The target was a Fur family transcriptional regulator from Mycobacterium.

Target sequence: MNAEQLRQRLIAALAAAGEPMTTSVLLTTLNTGNTPADRPIVVEEVYRGLRILADQGVVRRVTGQPGRSAHWALTRITR

Starting nanobody, numbered sequentially along the chain: DVQLVESGGGLVQPGGSLRLSCAASGDIFRIYDMGWYRQAPGKQRELVATISSGGVAFYADSVKGRFTISRDNAKNTVYLQMNSLRPEDTAVYYCNADKILSSSLIEQYWGQGTLVTVSS

This is the structural model for those sequences.
Amino acid sequence: MNAEQLRQRLIAALAAAGEPMTTSVLLTTLNTGNTPADRPIVVEEVYRGLRILADQGVVRRVTGQPGRSAHWALTRITR
Amino acid sequence: DVQLVESGGGLVQPGGSLRLSCAASGDIFRIYDMGWYRQAPGKQRELVATISSGGVAFYADSVKGRFTISRDNAKNTVYLQMNSLRPEDTAVYYCNADKILSSSLIEQYWGQGTLVTVSS
């Protein structure tokens, strides 16, 4: 799976959840969707994809959450 | 460490305006995502607005079109311009600073809050 495909799967996972997801939950979600033949995705690849999407305005950090885990969501379209 | 001090709260009539300020000290301010949260008595703290280190704003639906968040990196300050205030906006307003430490970990800081009362 190339980096663009990974980013598209991140968007799909966030859309399907309908709520903020942590970097770790996104990692688990993407690896559960892989076939046994696929190389496991690592957390650094997920984070890099999320950063790229955030720089593009497609996702955002959801702050103010309890604990120390980074949360992410799709950027809202409606203002 | 970052220390956050909110100011600008007070008593205002419905339909009025207030501008909140949050002054940050300590670490480099410009790398933090900044936000405003509020808590009314007996309720859970809720998001009002955030502004990323890159200047991208996000608003709760309840305040869209009425509130504007901004940041001034030269002054290490984030602002919340609140217009068309309503009684339901009455709350203690808290400033939050958040940064990513690693792929999955964050560090965050909270101010002590400033009271906004919207009443006739």
């Amino acid at each position: 799976m190339n980096a663009e495909q990974l980013r598209q799967r991140l968007i799909a996972a966030l859309a399907a959840a309908g709520e903020p997801m942590t970097t770790s939950v996104l990692l688990t979600t993407l690896n559960t969707g892989n076939t046994p033949a696929d190389r496991p995705i690592v957390v650094e690849e997920v984070y890099r994809g999320l950063r790229i999407l955030a720089d593009q305005g497609v996702v955002r950090r959801v702050t103010g959450q309890p604990g120390r885990s980074a949360h992410w969501a799709l950027t809202r379209i409606t203002r | 460490d970052v220390q956050l001090v909110e100011s600008g709260g007070g008593l205002v009539q419905p339909g009025g305006s207030l501008r909140l300020s949050c002054a940050a000290s300590g670490d480099i301010f410009r790398i933090y995502d900044m936000g405003w949260y509020r808590q009314a008595p007996g309720k859970q703290r809720e998001l009002v607005a955030t502004i990323s280190s890159g200047g991208v704003a996000f608003y709760a639906d309840s305040v869209k079109g009425r509130f504007t968040i901004s940041r001034d990196n030269a002054k290490n300050t984030v602002y919340l311009q609140m217009n068309s205030l309503r009684p339901e906006d009455t709350a203690v307003y808290y400033c939050n600073a958040d940064k990513i430490l690693s792929s999955s970990l964050i560090e965050q800081y909270w101010g002590q809050g400033t009271l906004v009362t919207v009443s006739s």

All structures and binding effects below were predicted by a model, and experiments might show otherwise.

The first mutant, T50I+S103G+S104P, was a far poorer predicted binder than its parent, the starting nanobody, and could not be placed reliably on the target. In the parent's CDR3, S103 had formed a backbone hydrogen bond with target T23, and S104 with target A70, while CDR2 residue T50 only grazed target T63. Glycine and proline may have disturbed this backbone arrangement, though no edit was isolated.

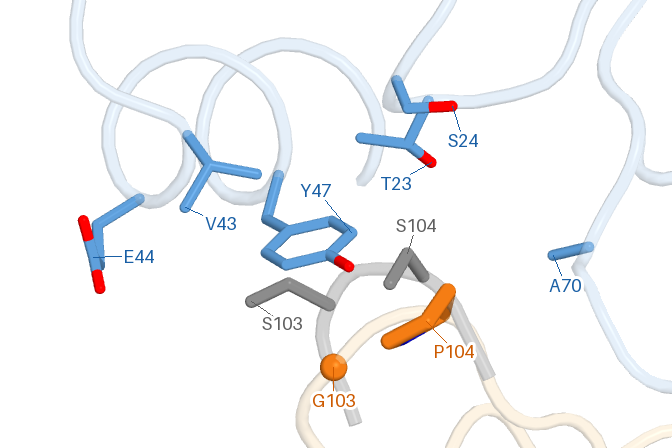
S103G and S104P near target T23, V43, Y47 and A70, with old side chains gray, new ones orange and target residues blue. Each close-up shows one of several predicted models, with close polar atoms joined by dashes; the text follows the consensus of the predictions, so the two can differ.

S53K+I100E+L105F was predicted to improve binding. In CDR3, I100 had rested against target Y47 and R61, whereas E100 hydrogen-bonded to Y47 and formed salt bridges with target R51 and R61. K53 in CDR2 made no lasting contact, and F105 touched target R68 more lightly than L105 had. A carboxylate between arginines was the likeliest source of the gain, but all three edits were carried forward together as the new parent.

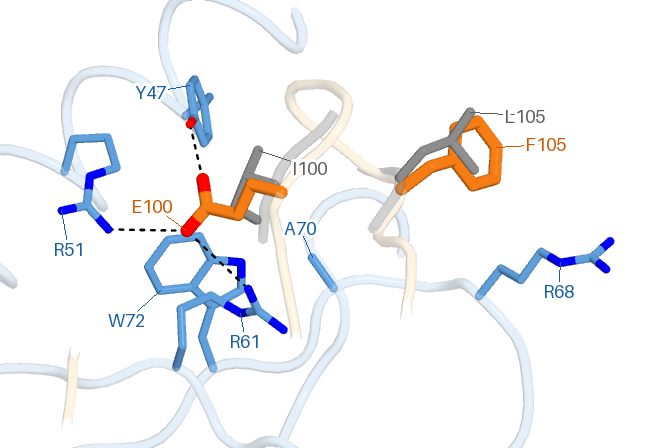
I100E and L105F with target Y47, R51, R61 and R68.

F58K sharply reduced predicted binding and left the binding mode uncertain. The CDR2 phenylalanine had lain against R60 on a target strand. An aromatic ring suits the flat face of an arginine, whereas lysine probably introduced charge repulsion.

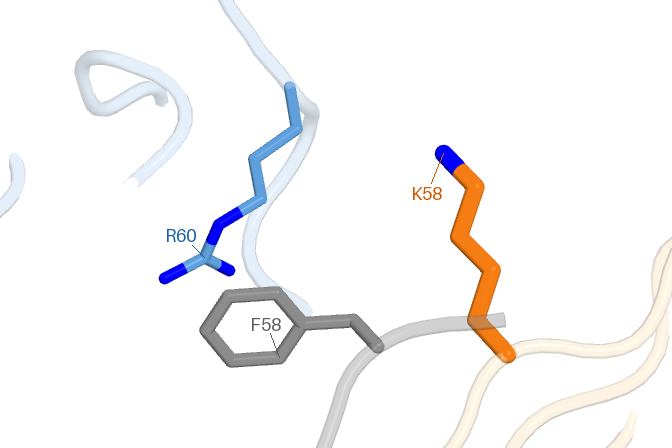
F58K beside target R60.

The S103D mutant was a poorer predicted binder. Aspartate lost the backbone hydrogen bond to target T23 and only brushed target Y47, against which serine had rested. New contacts from binder L101 to Y47 and binder S104 to T23 suggested that the loop had shifted, without making up the loss.

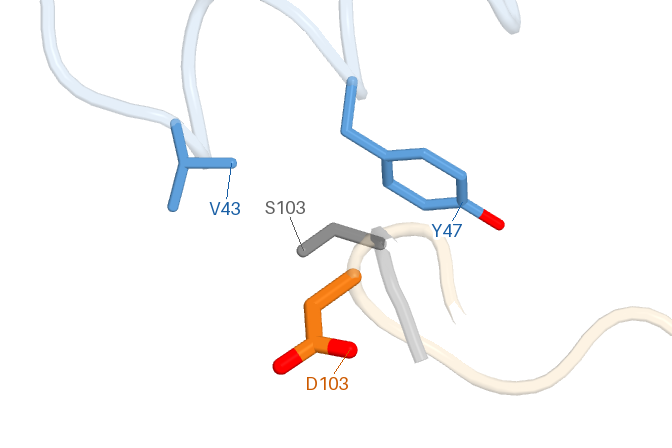
S103D with target V43 and Y47.

With S104K, predicted binding was essentially unchanged, and the edit was not kept. Lysine preserved the backbone hydrogen bond to target A70 and reached target V43. The cost of bringing a charge near this nonpolar helix residue may have offset the added contact.

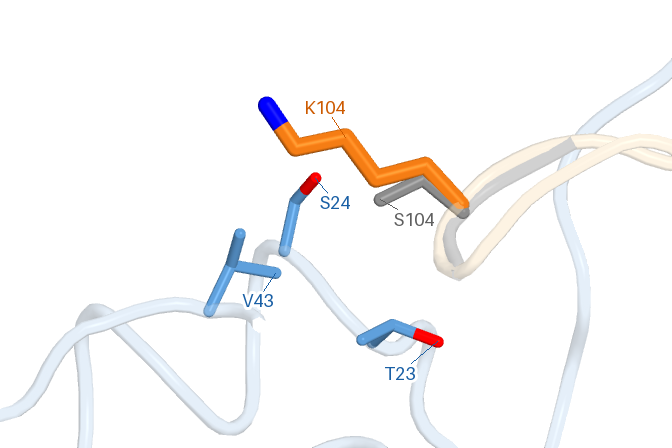
S104K with target T23, S24 and V43.

T50K+S102G+S103T was predicted to impair binding severely, and no dependable complex emerged. Binder T50 and S102 had only skimmed target T63 and Y47, respectively, while S103 had bonded to target T23. Added charge, greater loop flexibility or branching at 103 could each have contributed.

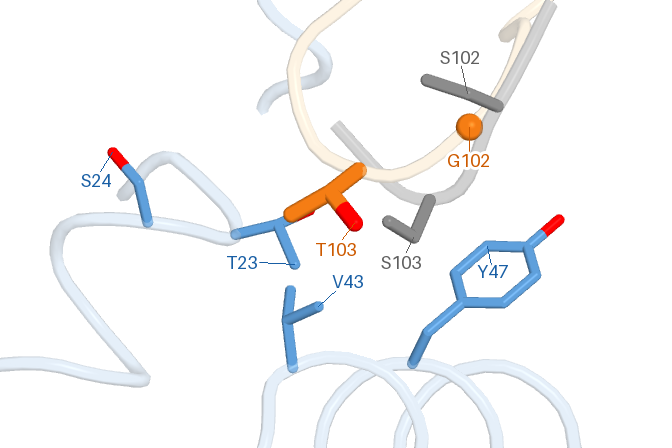
S102G and S103T laid onto the parent's pose, with target T23, V43 and Y47.

Predicted binding also fell steeply with A57I+E100I+F105S, whose position on the target was unresolved. Restoring isoleucine at 100 removed the carboxylate that had engaged target Y47, R51 and R61. The starting nanobody had been modelled in place with I100, however, so the other edits probably mattered too, although A57 and F105 had made little or no contact.

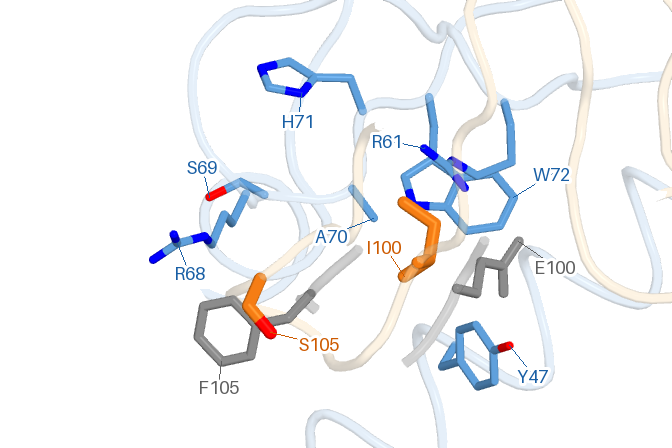
E100I and F105S laid onto the parent's pose, with target Y47, R61, R68 and A70.

E100Y+S102G+F105I gave a much poorer predicted binder with no reliable placement. Tyrosine is bulky and neutral and could not reproduce the salt bridges from E100 to target R51 and R61. That loss was a plausible cause, but it could not be separated from the changes at the lightly contacting positions 102 and 105.

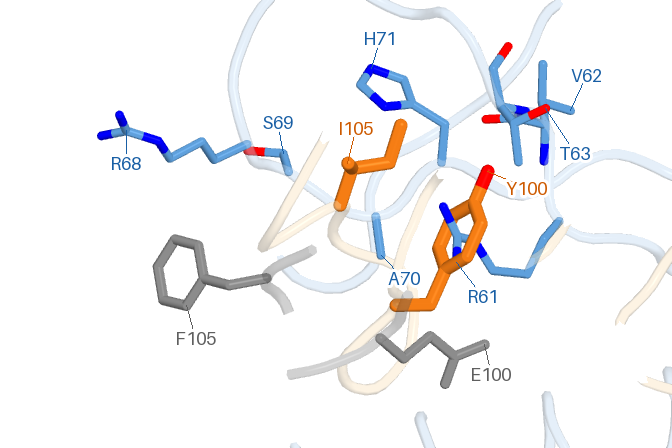
E100Y and F105I laid onto the parent's pose, with target R61, T63, R68 and A70.

S103L alone greatly reduced predicted binding, and the model could not settle on a complex. Serine had sat against target Y47 with its backbone bonded to target T23. Leucine may have fitted poorly where the loop met these helices.

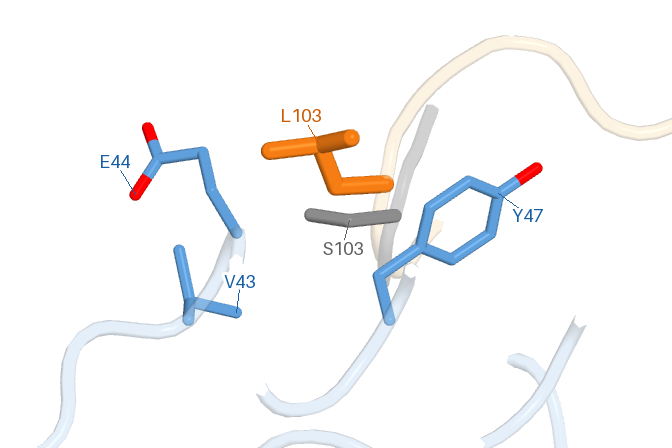
S103L with target V43, E44 and Y47.

The F58M+E100I+I106T mutant was a far poorer predicted binder. M58 still lay against target R60. In CDR3, T106 kept the backbone pairing with target R68 and added a hydrogen bond to that backbone, but lost isoleucine's nonpolar contact with R68. I100 touched target Y47 and R61 without glutamate's hydrogen bond or salt bridges, again suggesting that contact alone was not enough at this position.

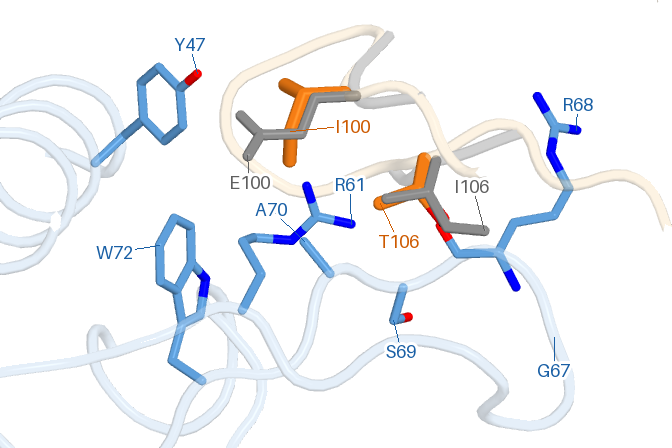
E100I and I106T with target Y47, R61, R68 and A70.

S103W was predicted to impair binding. Tryptophan kept the backbone hydrogen bond to target T23 and spread across target V43, E44 and Y47. Elsewhere, binder D33 gained a salt bridge to target R61, while framework Y37 no longer rested on target T63. The contacts did not clearly explain the decline, but like aspartate and leucine, this larger residue fared worse than serine.

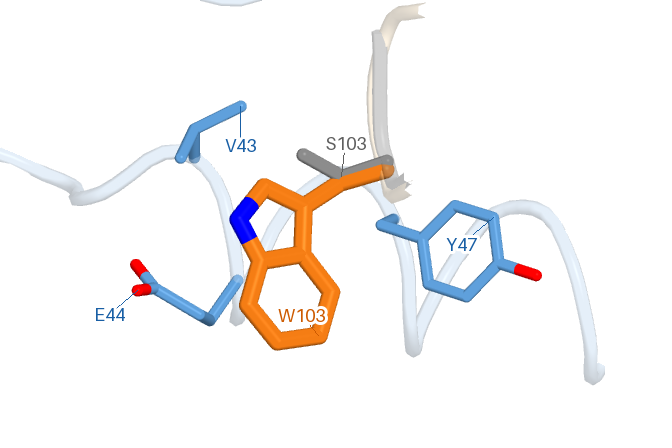
S103W with target V43, E44 and Y47.

S104M improved predicted binding and became part of the parent. Methionine retained the backbone hydrogen bond to target A70 and settled against target T23, S24 and V43. Its flexible, uncharged side chain apparently covered a helical patch that serine was too short to fill, without the charge that lysine had brought.

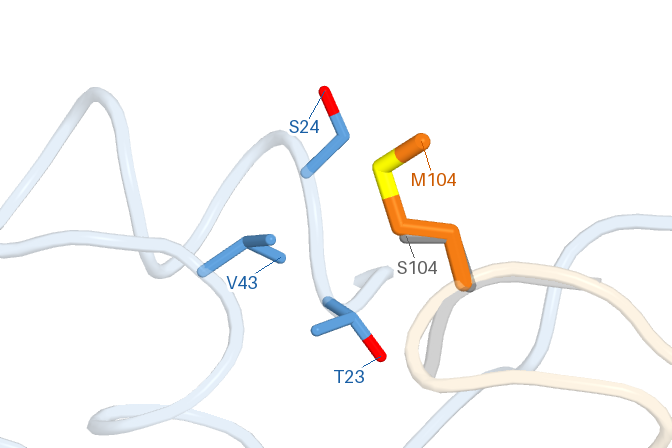
S104M with target T23, S24 and V43.

For A57I+M104S+F105S, predicted binding was greatly reduced. Serine at 104 still bonded to target A70 and touched target T23, but gave up S24 and V43. I57 made no lasting contact, and S105, like F105, only grazed the target loop around R68. Losing methionine probably contributed, although the other two edits had also appeared together in an earlier mutant with much poorer predicted binding.

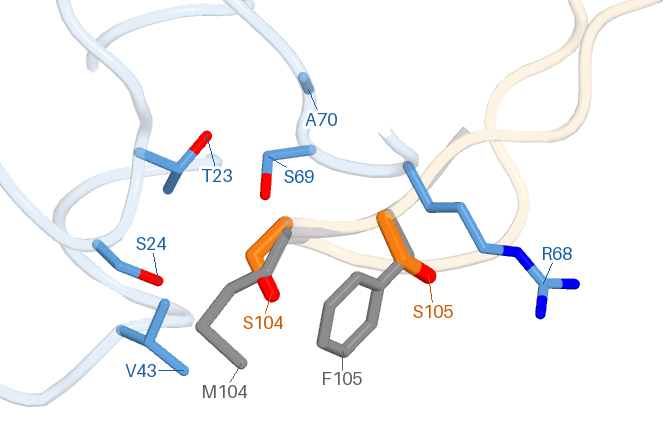
M104S and F105S with target T23, S24, V43, R68 and A70.

The L101Y mutant was a better predicted binder and became the parent. Neither leucine nor tyrosine at this CDR3 position touched the target consistently, so the contacts did not explain the gain. An effect on loop shape was one possibility.

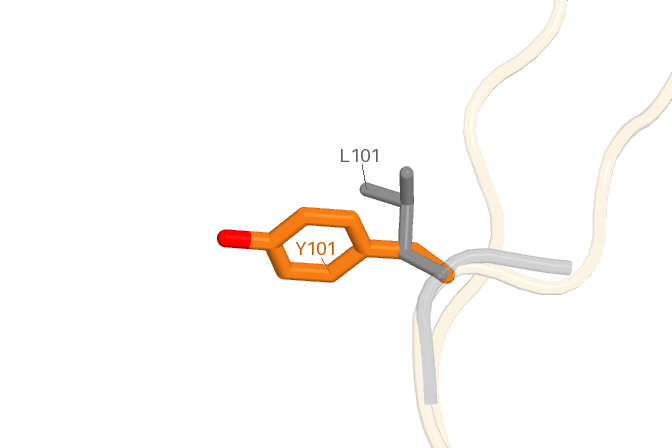
L101Y, with no target residue close enough to be drawn.

E100G was predicted to impair binding heavily and yielded no trustworthy complex. Glycine removed the side chain that had hydrogen-bonded to target Y47 and paired with target R51 and R61, and may also have loosened the loop. This single edit supported the importance of E100 suggested by the combined mutants.

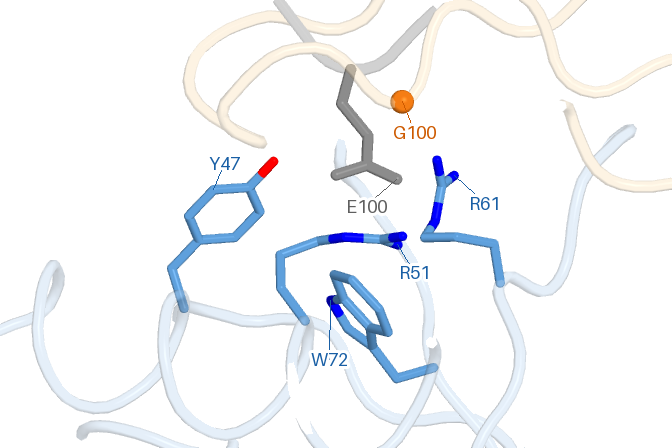
E100G laid onto the parent's pose, with target Y47, R51, R61 and W72.

Q108E produced a large drop in predicted binding. The CDR3 glutamine had hydrogen-bonded to the backbone of target Q65 and G67, whereas glutamate only brushed target T63 and G64. Binder Y37 also lost its hydrogen bond to G64, though E100 gained contact with target W72. Glutamine's amide can donate hydrogen bonds to backbone carbonyls and a carboxylate cannot, which probably explained why so similar a shape fared poorly.

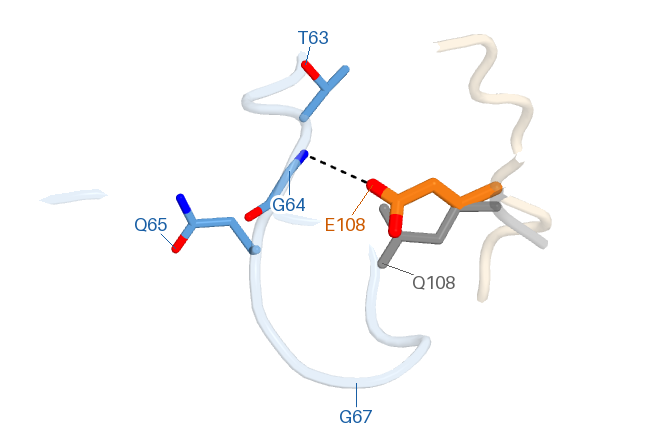
Q108E with target T63, G64, Q65 and G67.

D98L made a much poorer predicted binder, with an undetermined binding mode. The CDR3 aspartate had formed a salt bridge with target R61 and rested against target T63. Leucine has a similar branched shape but no charge, suggesting that R61 needed this acidic partner even with E100 present.

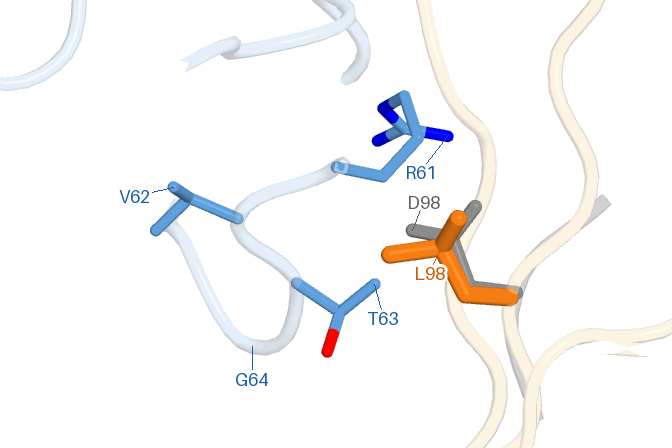
D98L laid onto the parent's pose, with target R61, T63 and G64.

F105R+I106L+E107P strongly reduced predicted binding and could not be positioned with confidence. Binder I106 had paired with the backbone of target R68 and lain against R68 and target A70, while F105 touched lightly and E107 had no steady contact. Arginine near R68 could have been repelled, and leucine or proline could have disrupted the pairing, but their effects were not separated.

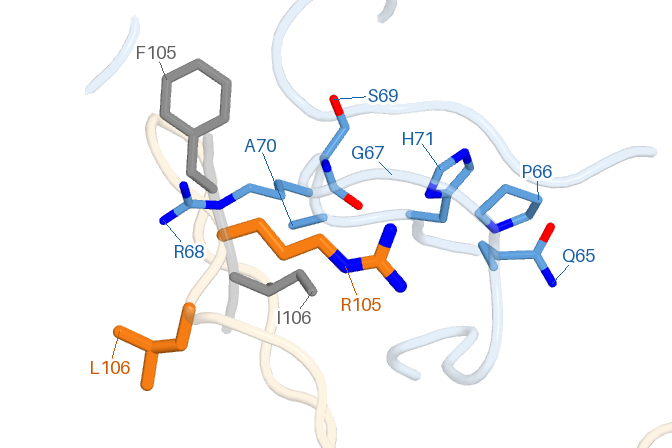
F105R and I106L laid onto the parent's pose, with target G67, R68, S69 and A70.

The best design overall carried S53K+I100E+L101Y+S104M+L105F. It was a far better predicted binder than the starting nanobody, and its interface was modelled with confidence.

Final sequence: DVQLVESGGGLVQPGGSLRLSCAASGDIFRIYDMGWYRQAPGKQRELVATISKGGVAFYADSVKGRFTISRDNAKNTVYLQMNSLRPEDTAVYYCNADKEYSSMFIEQYWGQGTLVTVSS

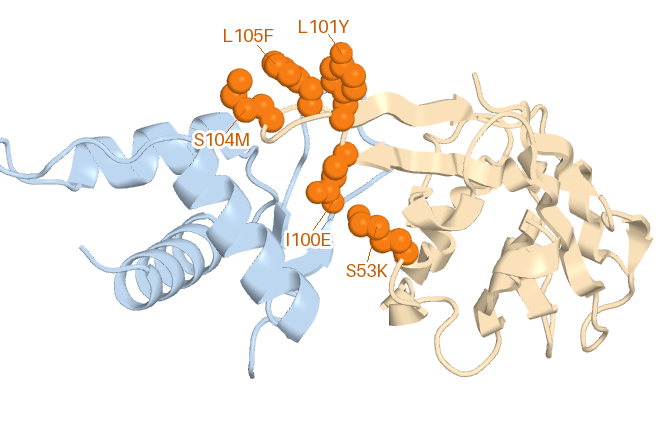
The whole final complex, with the target pale blue, the binder pale orange and side chains that differ from the start as orange spheres.

The predictions favored acidic residues facing the target's basic patch, with binder D98 paired to R61 and binder E100 engaging R51, R61 and Y47. They favored a long, uncharged methionine at 104 over target T23, S24 and V43, beside a small serine at 103, and phenylalanine over lysine at 58, against target R60. The target loop from T63 to A70 was held largely through its backbone, by the main chain of binder M104 and I106 and the side chains of Q108 and Y37, with framework W110 resting on target G64. Tyrosine at 101 was preferred for unclear reasons. K53 and F105 were never shown to help on their own, and K53 ended near the like charge of target R51.

The changes to avoid, by these predictions, were removing either acid, enlarging residue 103, placing a positive charge against target R60 and replacing the Q108 amide with a carboxylate. Mutants that put glycine or proline into CDR3 also fared poorly, although most carried other edits as well.